A nanobody against a DUF2185 domain-containing protein

A tryptophan on one of the target's strands was the landmark of this site, offering a broad aromatic ring for a binder to gather around. The target was a DUF2185 domain-containing protein from an Actinomycetes bacterium, possibly one domain of a larger chain, and the binder was a 113-residue nanobody. Every structure and every effect on binding described here came from computational prediction, and none was measured.

Target sequence: MSFNDPEHTMAFTTRRVTEQNYPVLVVSHDAEDGAWQFLCGTTNDPKEGVTEALGSMLERHPEIEELADLPLGWIAWREDETSAWIREPRPG

Starting nanobody: QVQLQESGGGLVQPGGSLRLSCAASGTIDDSTLLGWYRQAPGKERELVASINGTDRLRYAESVEGRFTISRDNVKNTLYLQMNSLKPEDTAMYYCRDIMYGSWGQGTQVTVSS

Modelled complex:
Amino acid sequence: MSFNDPEHTMAFTTRRVTEQNYPVLVVSHDAEDGAWQFLCGTTNDPKEGVTEALGSMLERHPEIEELADLPLGWIAWREDETSAWIREPRPG
Amino acid sequence: QVQLQESGGGLVQPGGSLRLSCAASGTIDDSTLLGWYRQAPGKERELVASINGTDRLRYAESVEGRFTISRDNVKNTLYLQMNSLKPEDTAMYYCRDIMYGSWGQGTQVTVSS
């Protein structure tokens, strides 16, 4: 695993990603606590939010391994699962 | 939940200009990742421009130098200024909260002589 975080580290995601196999289209590496978010880009409903182990996320969505080097305070996003990632700092 | 509504589309001659607006029901500010997309008939939807903060602007190669994305904090509105319009710019234009994927109904831009 290319991530520096242990496999059991909990990341934020959505039920759509974990239960409905929606692709991960937005990834955030949050500066304030080092947390990872792996989002589908299709919902902002808090009831859709869940946590999932980083190792499980990598098993289900191995394409996110490309983003293991995304710096703290950065976001990566893409149009669809065949598109290249766009990486940029989050403002703030 | 942020709701987005596009306006400002219309019929314009080649070389003309239009300004699209995207009104938001929730706060759109420097921490919000926003974009304009377009979809021409028979084509896939494509990103036209995005804004992340006040100075991280991205443009599709096909519109760079002609389109300008901007945001007005007082009006809670995202804009797309489109200059030097070409027939190839004919499409339905949508604004989007990229992180969460909300879409409006779109506004039609038609560039025809």
């Amino acid at each position: 695993m290319s991530f520096n975080d242990p496999e059991h580290t909990m990341a934020f995601t959505t039920r759509r990603v974990t239960e409905q196999n929606y692709p991960v289209l937005v990834v955030s590496h949050d500066a304030e606590d080092g947390a990872w978010q792996f989002l589908c880009g299709t919902t902002n409903d808090p009831k859709e939010g869940v946590t999932e182990a980083l190792g499980s996320m990598l098993e289900r969505h191995p394409e996110i391994e490309e983003l293991a080097d995304l710096p703290l305070g950065w976001i990566a996003w893409r149009e669809d699962e065949t598109s290249a990632w766009i990486r940029e700092p989050r403002p703030g | 939940q942020v709701q987005l509504q596009e306006s400002g589309g219309g019929l314009v001659q080649p070389g003309g200009s239009l300004r699209l607006s995207c009104a938001a029901s929730g706060t759109i500010d420097d921490s919000t990742l926003l974009g304009w997309y377009r979809q021409a008939p028979g084509k896939e939807r494509e990103l036209v421009a995005s804004i992340n903060g006040t100075d991280r602007l991205r443009y599709a190669e096909s519109v760079e130098g002609r389109f300008t994305i901007s945001r007005d904090n007082v009006k809670n509105t995202l804009y797309l200024q489109m200059n030097s319009l070409k027939p190839e710019d004919t499409a339905m234009y949508y604004c989007r909260d990229i992180m969460y994927g909300s879409w409006g109904q779109g506004t039609q831009v038609t560039v025809s002589s």

Residues are numbered sequentially along each chain, without an antibody numbering scheme. In the starting model, the tryptophan, W77, was surrounded by the binder's L33, L47, S50 and I98, while framework residue Y37 hydrogen-bonded to nearby target E79. CDR2 lay along the target stretch from I86 to P91, and CDR3 reached both the strand residues V26 and I75 and the loop from G41 to N44. Each mutant carried two replacements in the binder and was compared with the reference, meaning the best design up to that point.

Mutant 1. R56H altered a CDR2 arginine that lay against target P89. Y100Q altered a CDR3 tyrosine that rested on target N44 and shared a backbone hydrogen bond with T43. In predicted binding, the advantage went to the reference. The mutant could not be placed on the target with confidence, so it offered no new contacts to inspect. Glutamine can make the same backbone bond as tyrosine but lacks its flat ring, which may have mattered, although the histidine could equally have been responsible.

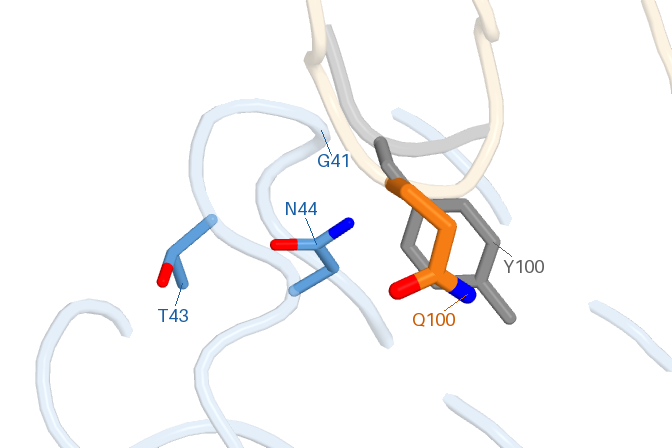
Y100Q near target G41, T43 and N44, with the old side chain in gray, the new one in orange and the target's residues in blue. These views use one predicted model apiece and draw its polar contacts as dashes; some don't hold up in repeat predictions, and the text doesn't count them.

Mutant 2. L33V shortened a CDR1 leucine that touched target W77, and Y100W enlarged the ring beside target N44. The pair was judged a probably worse binder, and no reliable complex emerged. Valine has less reach than leucine and may have left a gap beside W77. With both replacements made together, however, the result gave no separate verdict on the new tryptophan.

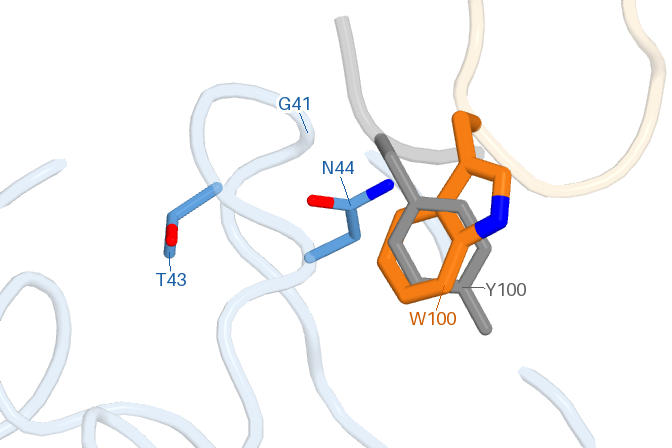
Y100W beside target G41, T43 and N44.

Mutant 3. S31D put a charge on a CDR1 serine that only grazed target R90 and P91. M99Y replaced a CDR3 methionine nestled among target V26, I75 and R90. Introduced together, they were predicted to impair binding, and the binder's position became uncertain. An aspartate near an arginine looks attractive on paper, but a rigid tyrosine ring may have fitted poorly where a flexible methionine had been.

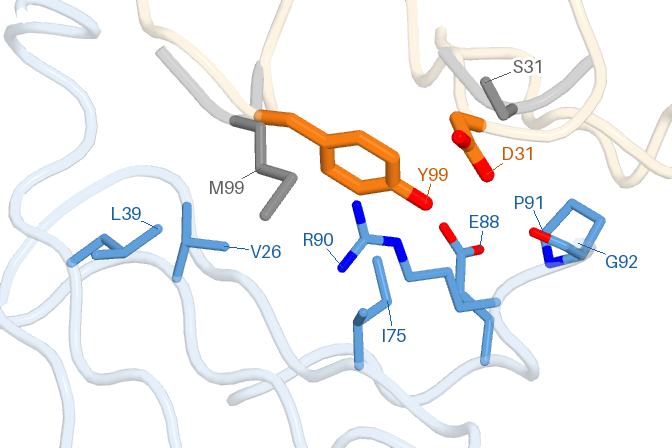
M99Y and S31D, with target V26, L39, I75, R90 and P91 among the residues around them.

Mutant 4. S50T added a methyl group to a CDR2 serine lying against target W77, and Y100H put a smaller, more polar ring next to target N44. Against the reference, this mutant lost on predicted affinity. The model found no dependable way to dock it. Threonine branches close to the backbone, so even this modest replacement might have crowded W77, though the histidine's share was unknown.

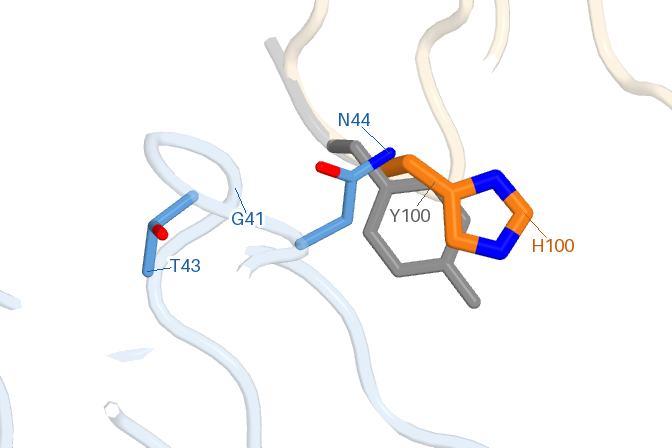
Y100H next to target G41, T43 and N44.

Mutant 5. D30N removed the charge from a CDR1 aspartate at the fringe of target P91, while S50I placed a larger hydrophobic side chain at the serine's contact with target W77. The computed outcome for engagement of the target was a loss, again without a trustworthy complex. Isoleucine often suits an aromatic neighbor, but it needs room. Both branched residues at position 50 had now appeared in losing pairs, hinting that space there was tight.

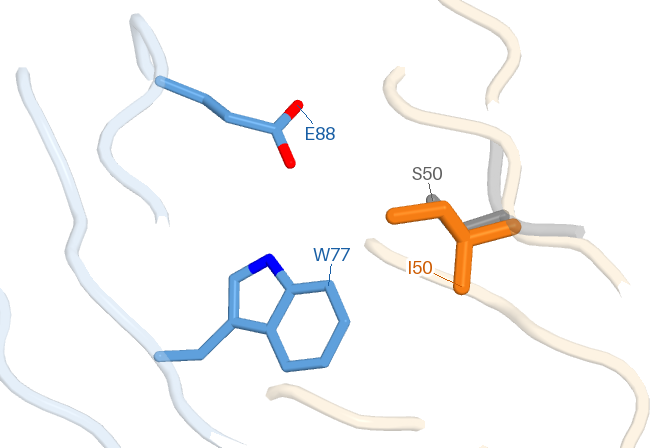
S50I with target W77 and E88.

Mutant 6. R96K exchanged the CDR3 arginine that hydrogen-bonded to the backbone of target G41. G101R added a long, charged side chain where glycine had just brushed target G41 and T42. These replacements weakened predicted binding and left the arrangement of the two proteins unresolved. Lysine keeps arginine's charge but has less reach and a different hydrogen-bonding geometry. The glycine, for its part, may have let CDR3 approach the target loop closely.

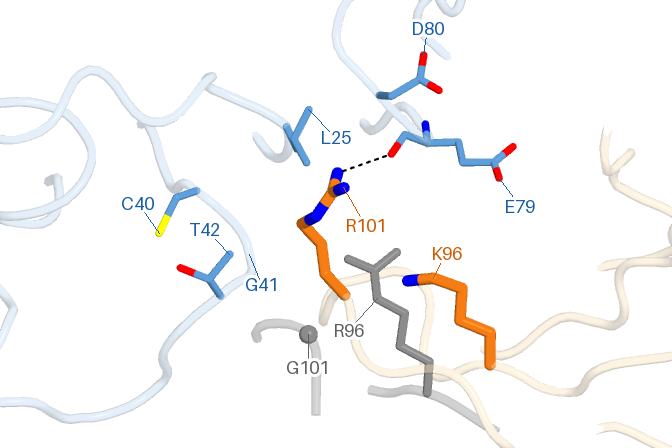
G101R and R96K near target G41, T42, E79 and D80.

Mutant 7. R58S cut back a CDR2 arginine that leaned on target I86, and Y100F removed the hydroxyl from the tyrosine at target T43 and N44. The predicted advantage lay with the reference, and the mutant had no convincing placement. Phenylalanine preserved the ring, whereas serine gave up the long carbon chain that lets arginine cover a hydrophobic neighbor. That made R58S the more natural suspect, without proving it.

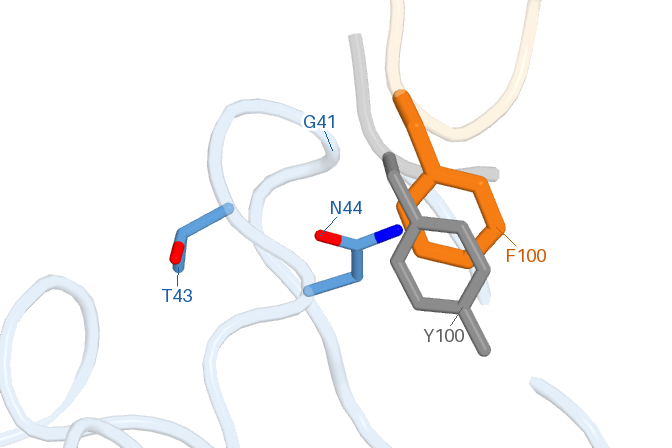
Y100F alongside target G41, T43 and N44.

Mutant 8. N52R replaced a CDR2 asparagine that touched target E88 and P91 and hydrogen-bonded to the backbone of P89. Y100L swapped the ring beside target N44 for an aliphatic side chain. This was probably a worse binder by prediction, and its binding mode was uncertain. Arginine might have paired with target E88, but it would also have brought positive charge close to target R90. The starting design remained the reference.

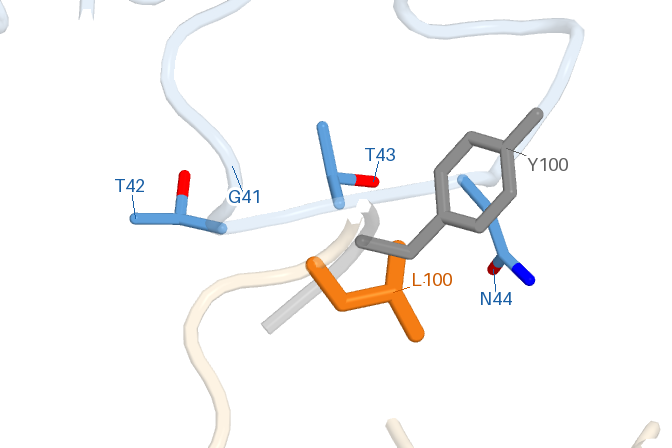
Y100L facing the target loop of G41, T42, T43 and N44.

Mutant 9. R56L made the side chain against target P89 hydrophobic, and M99E put an acid in place of the methionine among target V26, I75 and R90. When introduced into the binder, the pair improved predicted binding. L56 kept the contact with P89, while E99 still touched V26 and formed a salt bridge with R90. Glutamate plausibly suited this mixed surface because its carbon stem could lie against the valine while its tip met the arginine. The credit could not be divided, and both replacements were carried into the new reference.

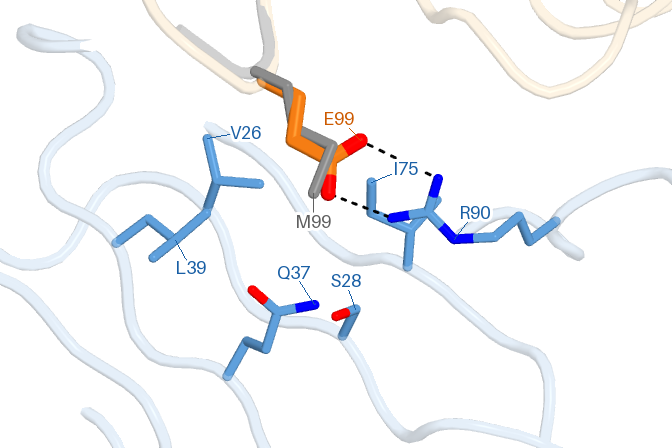
M99E among target V26, S28, Q37, L39, I75 and R90.

Mutant 10. D30W placed a large ring at the marginal contact with target P91, and E99W replaced the glutamate that touched target V26 and paired with R90. Against the reference, the mutant lost heavily on predicted affinity, and no credible complex was obtained. Tryptophan could not make the salt bridge and may have been too bulky. This agreed with the earlier tyrosine at position 99, though neither aromatic residue had been tested alone.

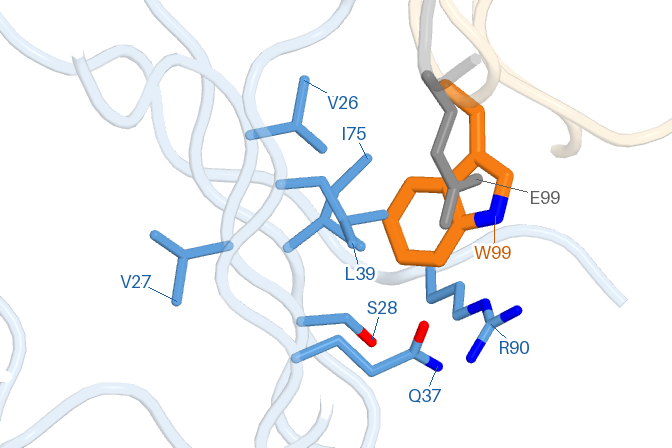
E99W surrounded by target V26, Q37, L39, I75 and R90.

Mutant 11. N52L replaced the asparagine that, in the current reference, touched target E88 and P91 and hydrogen-bonded to both E88 and the P89 backbone. L56S shrank the leucine on target P89. The predicted outcome for engagement was an improvement. L52 lay against R90 and P91, and S56 met E88. Elsewhere, the binder's S31 settled against target R90 and its E99 reached target L39. Nonpolar contact with the proline and the arginine's stem may have outweighed the lost hydrogen bonds. This mutant became the reference.

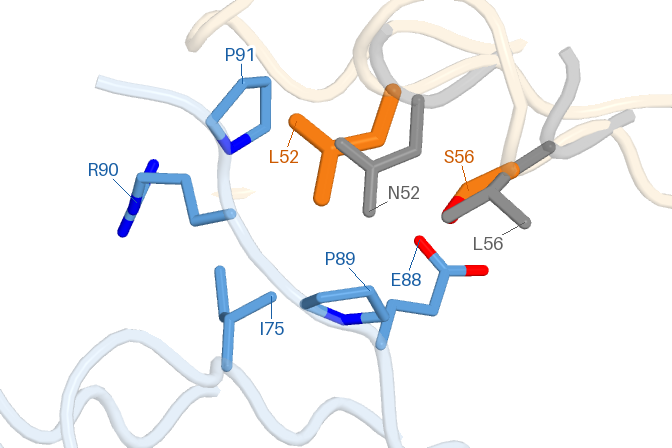
N52L and L56S with target I75, E88, P89, R90 and P91.

Mutant 12. L52V shortened the leucine on target R90 and P91, and Y100F again removed the hydroxyl from the tyrosine beside target N44. Together they left predicted binding about the same. V52 touched E88 and R90, while F100 kept both the N44 contact and the backbone bond with T43. The hydroxyl thus seemed dispensable, which added to the suspicion on R58S in mutant 7. The reference was retained.

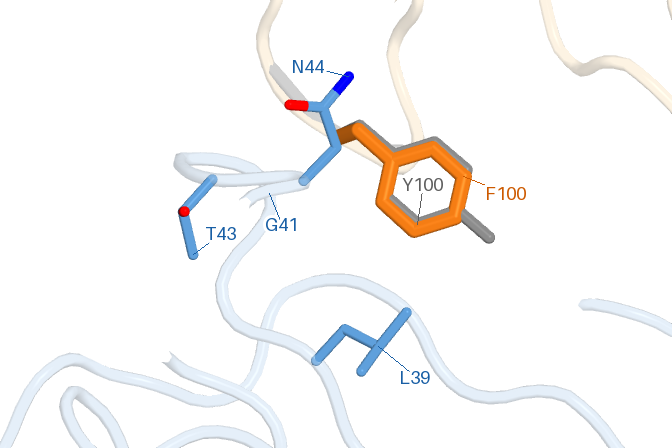
Y100F with target L39, G41, T43 and N44.

Mutant 13. S56N enlarged the serine touching target E88. G101H replaced the glycine, which by now shared a backbone hydrogen bond with target G41. The predicted advantage went to the reference by a wide margin, and the mutant could not be positioned reliably. Position 56 had accommodated both leucine and serine, so the likelier trouble was a side chain at 101 crowding the target loop, as arginine may have done earlier.

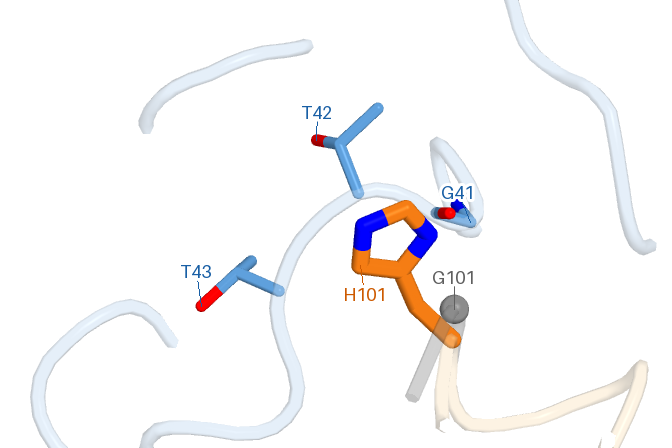
G101H by target G41, T42 and T43.

Mutant 14. I98D put an acid in place of the CDR3 isoleucine against target W77, and Y100W enlarged the ring at target T43 and N44. The prediction marked this as probably a much worse binder, with no well-defined complex. Burying a carboxylate against an aromatic face costs it water without supplying a countercharge, so I98D offered a ready explanation. The tryptophan's own effect stayed unknown.

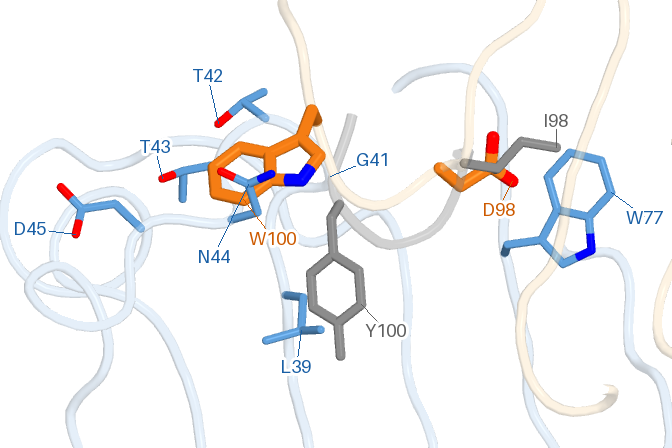
Y100W and I98D, laid onto the reference's pose, near target L39, T43, N44 and W77.

Mutant 15. R58N replaced the arginine that, in this reference, touched target I86 and E88 and formed a salt bridge with the latter. I98G deleted the side chain against target W77. In this binder, the pair severely impaired predicted binding, leaving no placement that could be trusted. Asparagine lacked arginine's length and charge, and glycine would have uncovered part of the tryptophan. Either loss might have sufficed.

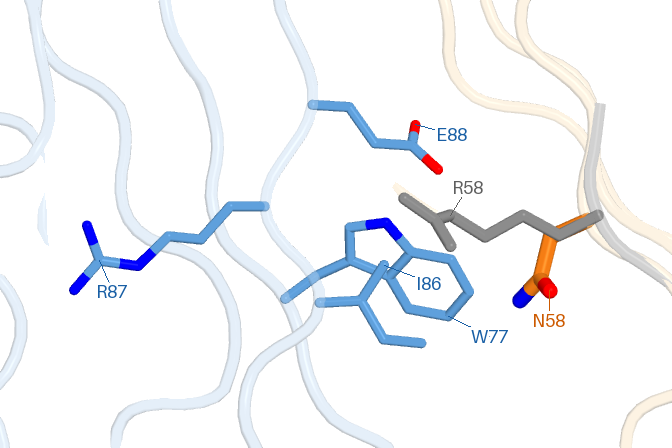
R58N, laid onto the reference's pose, with target W77, I86, R87 and E88.

Mutant 16. Y100W once more enlarged the ring at target T43 and N44, this time with S102V, which replaced a CDR3 serine hydrogen-bonded to N44. Against the reference, the mutant won on predicted affinity by a large margin. W100 kept the T43 backbone bond and the N44 contact while extending to target Q37 and L39, and V102 rested against N44. The binder's E99 gained contact with target I75, although its G101 lost the bond to G41. The larger ring probably covered more of the target, but the valine may also have contributed. In hindsight, mutants 2 and 14 may have suffered from their replacements beside W77. Both new residues entered the reference.

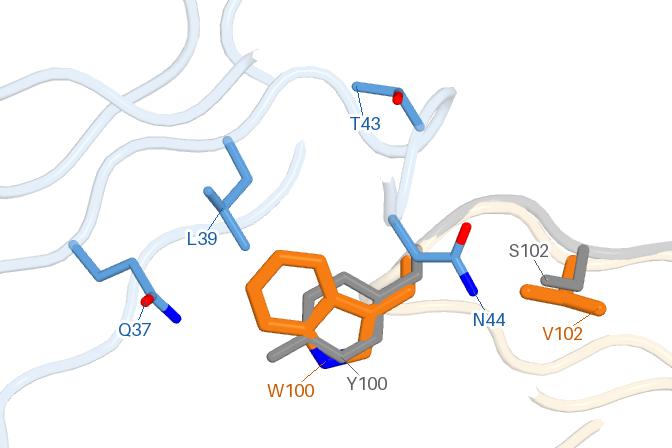
Y100W and S102V with target Q37, L39, T43 and N44.

Mutant 17. L52M lengthened the side chain on target R90 and P91, and R58S truncated the arginine on target I86. The computed outcome for engagement was a large loss. M52 kept the leucine's contacts and added target I75, but S58 made no consistent contact, and the binder's S56 no longer touched target E88. Since the lost contacts lay at positions 56 and 58, removing the arginine was the more plausible cause, in keeping with mutants 7 and 15.

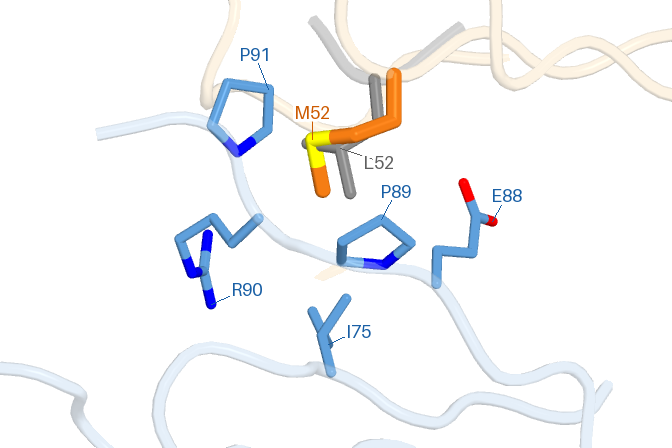
L52M among target I75, E88, P89, R90 and P91.

The best design overall was mutant 16, which differed from the start by N52L, R56S, M99E, Y100W and S102V. Its interface was modelled with confidence, and its predicted binding was far better than that of the starting nanobody.

Final nanobody: QVQLQESGGGLVQPGGSLRLSCAASGTIDDSTLLGWYRQAPGKERELVASILGTDSLRYAESVEGRFTISRDNVKNTLYLQMNSLKPEDTAMYYCRDIEWGVWGQGTQVTVSS

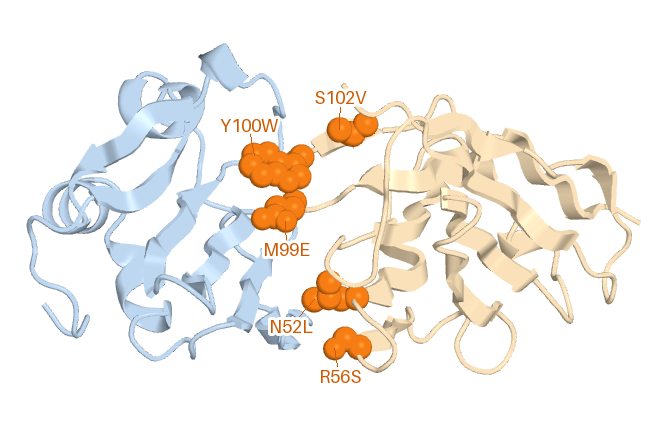
The whole final complex, with the target in pale blue, the binder in pale orange and the side chains that differ from the start as orange spheres.

Because all replacements came in pairs, the preferences of individual positions remained inferences. The predictions favored keeping target W77 enclosed by the binder's hydrophobic L33, L47 and I98 and its small S50, with Y37 hydrogen-bonded to target E79. Around target R90 they favored a glutamate at binder position 99, which in the final model formed the salt bridge, hydrogen-bonded to Q37 and lay against V26, L39 and I75. They also favored a compact hydrophobic residue at 52, with serine at 56 beside target E88 and a long arginine at 58 over target I86.

Along the target's G41 to N44 loop, the favored binder had R96 bonded to the backbone, glycine at 101, and tryptophan at 100 paired with valine at 102. The predictions argued against shrinking or charging the hydrophobic residues around W77, branching at 50, aromatic bulk at 99, large side chains at 101 and shortening R58.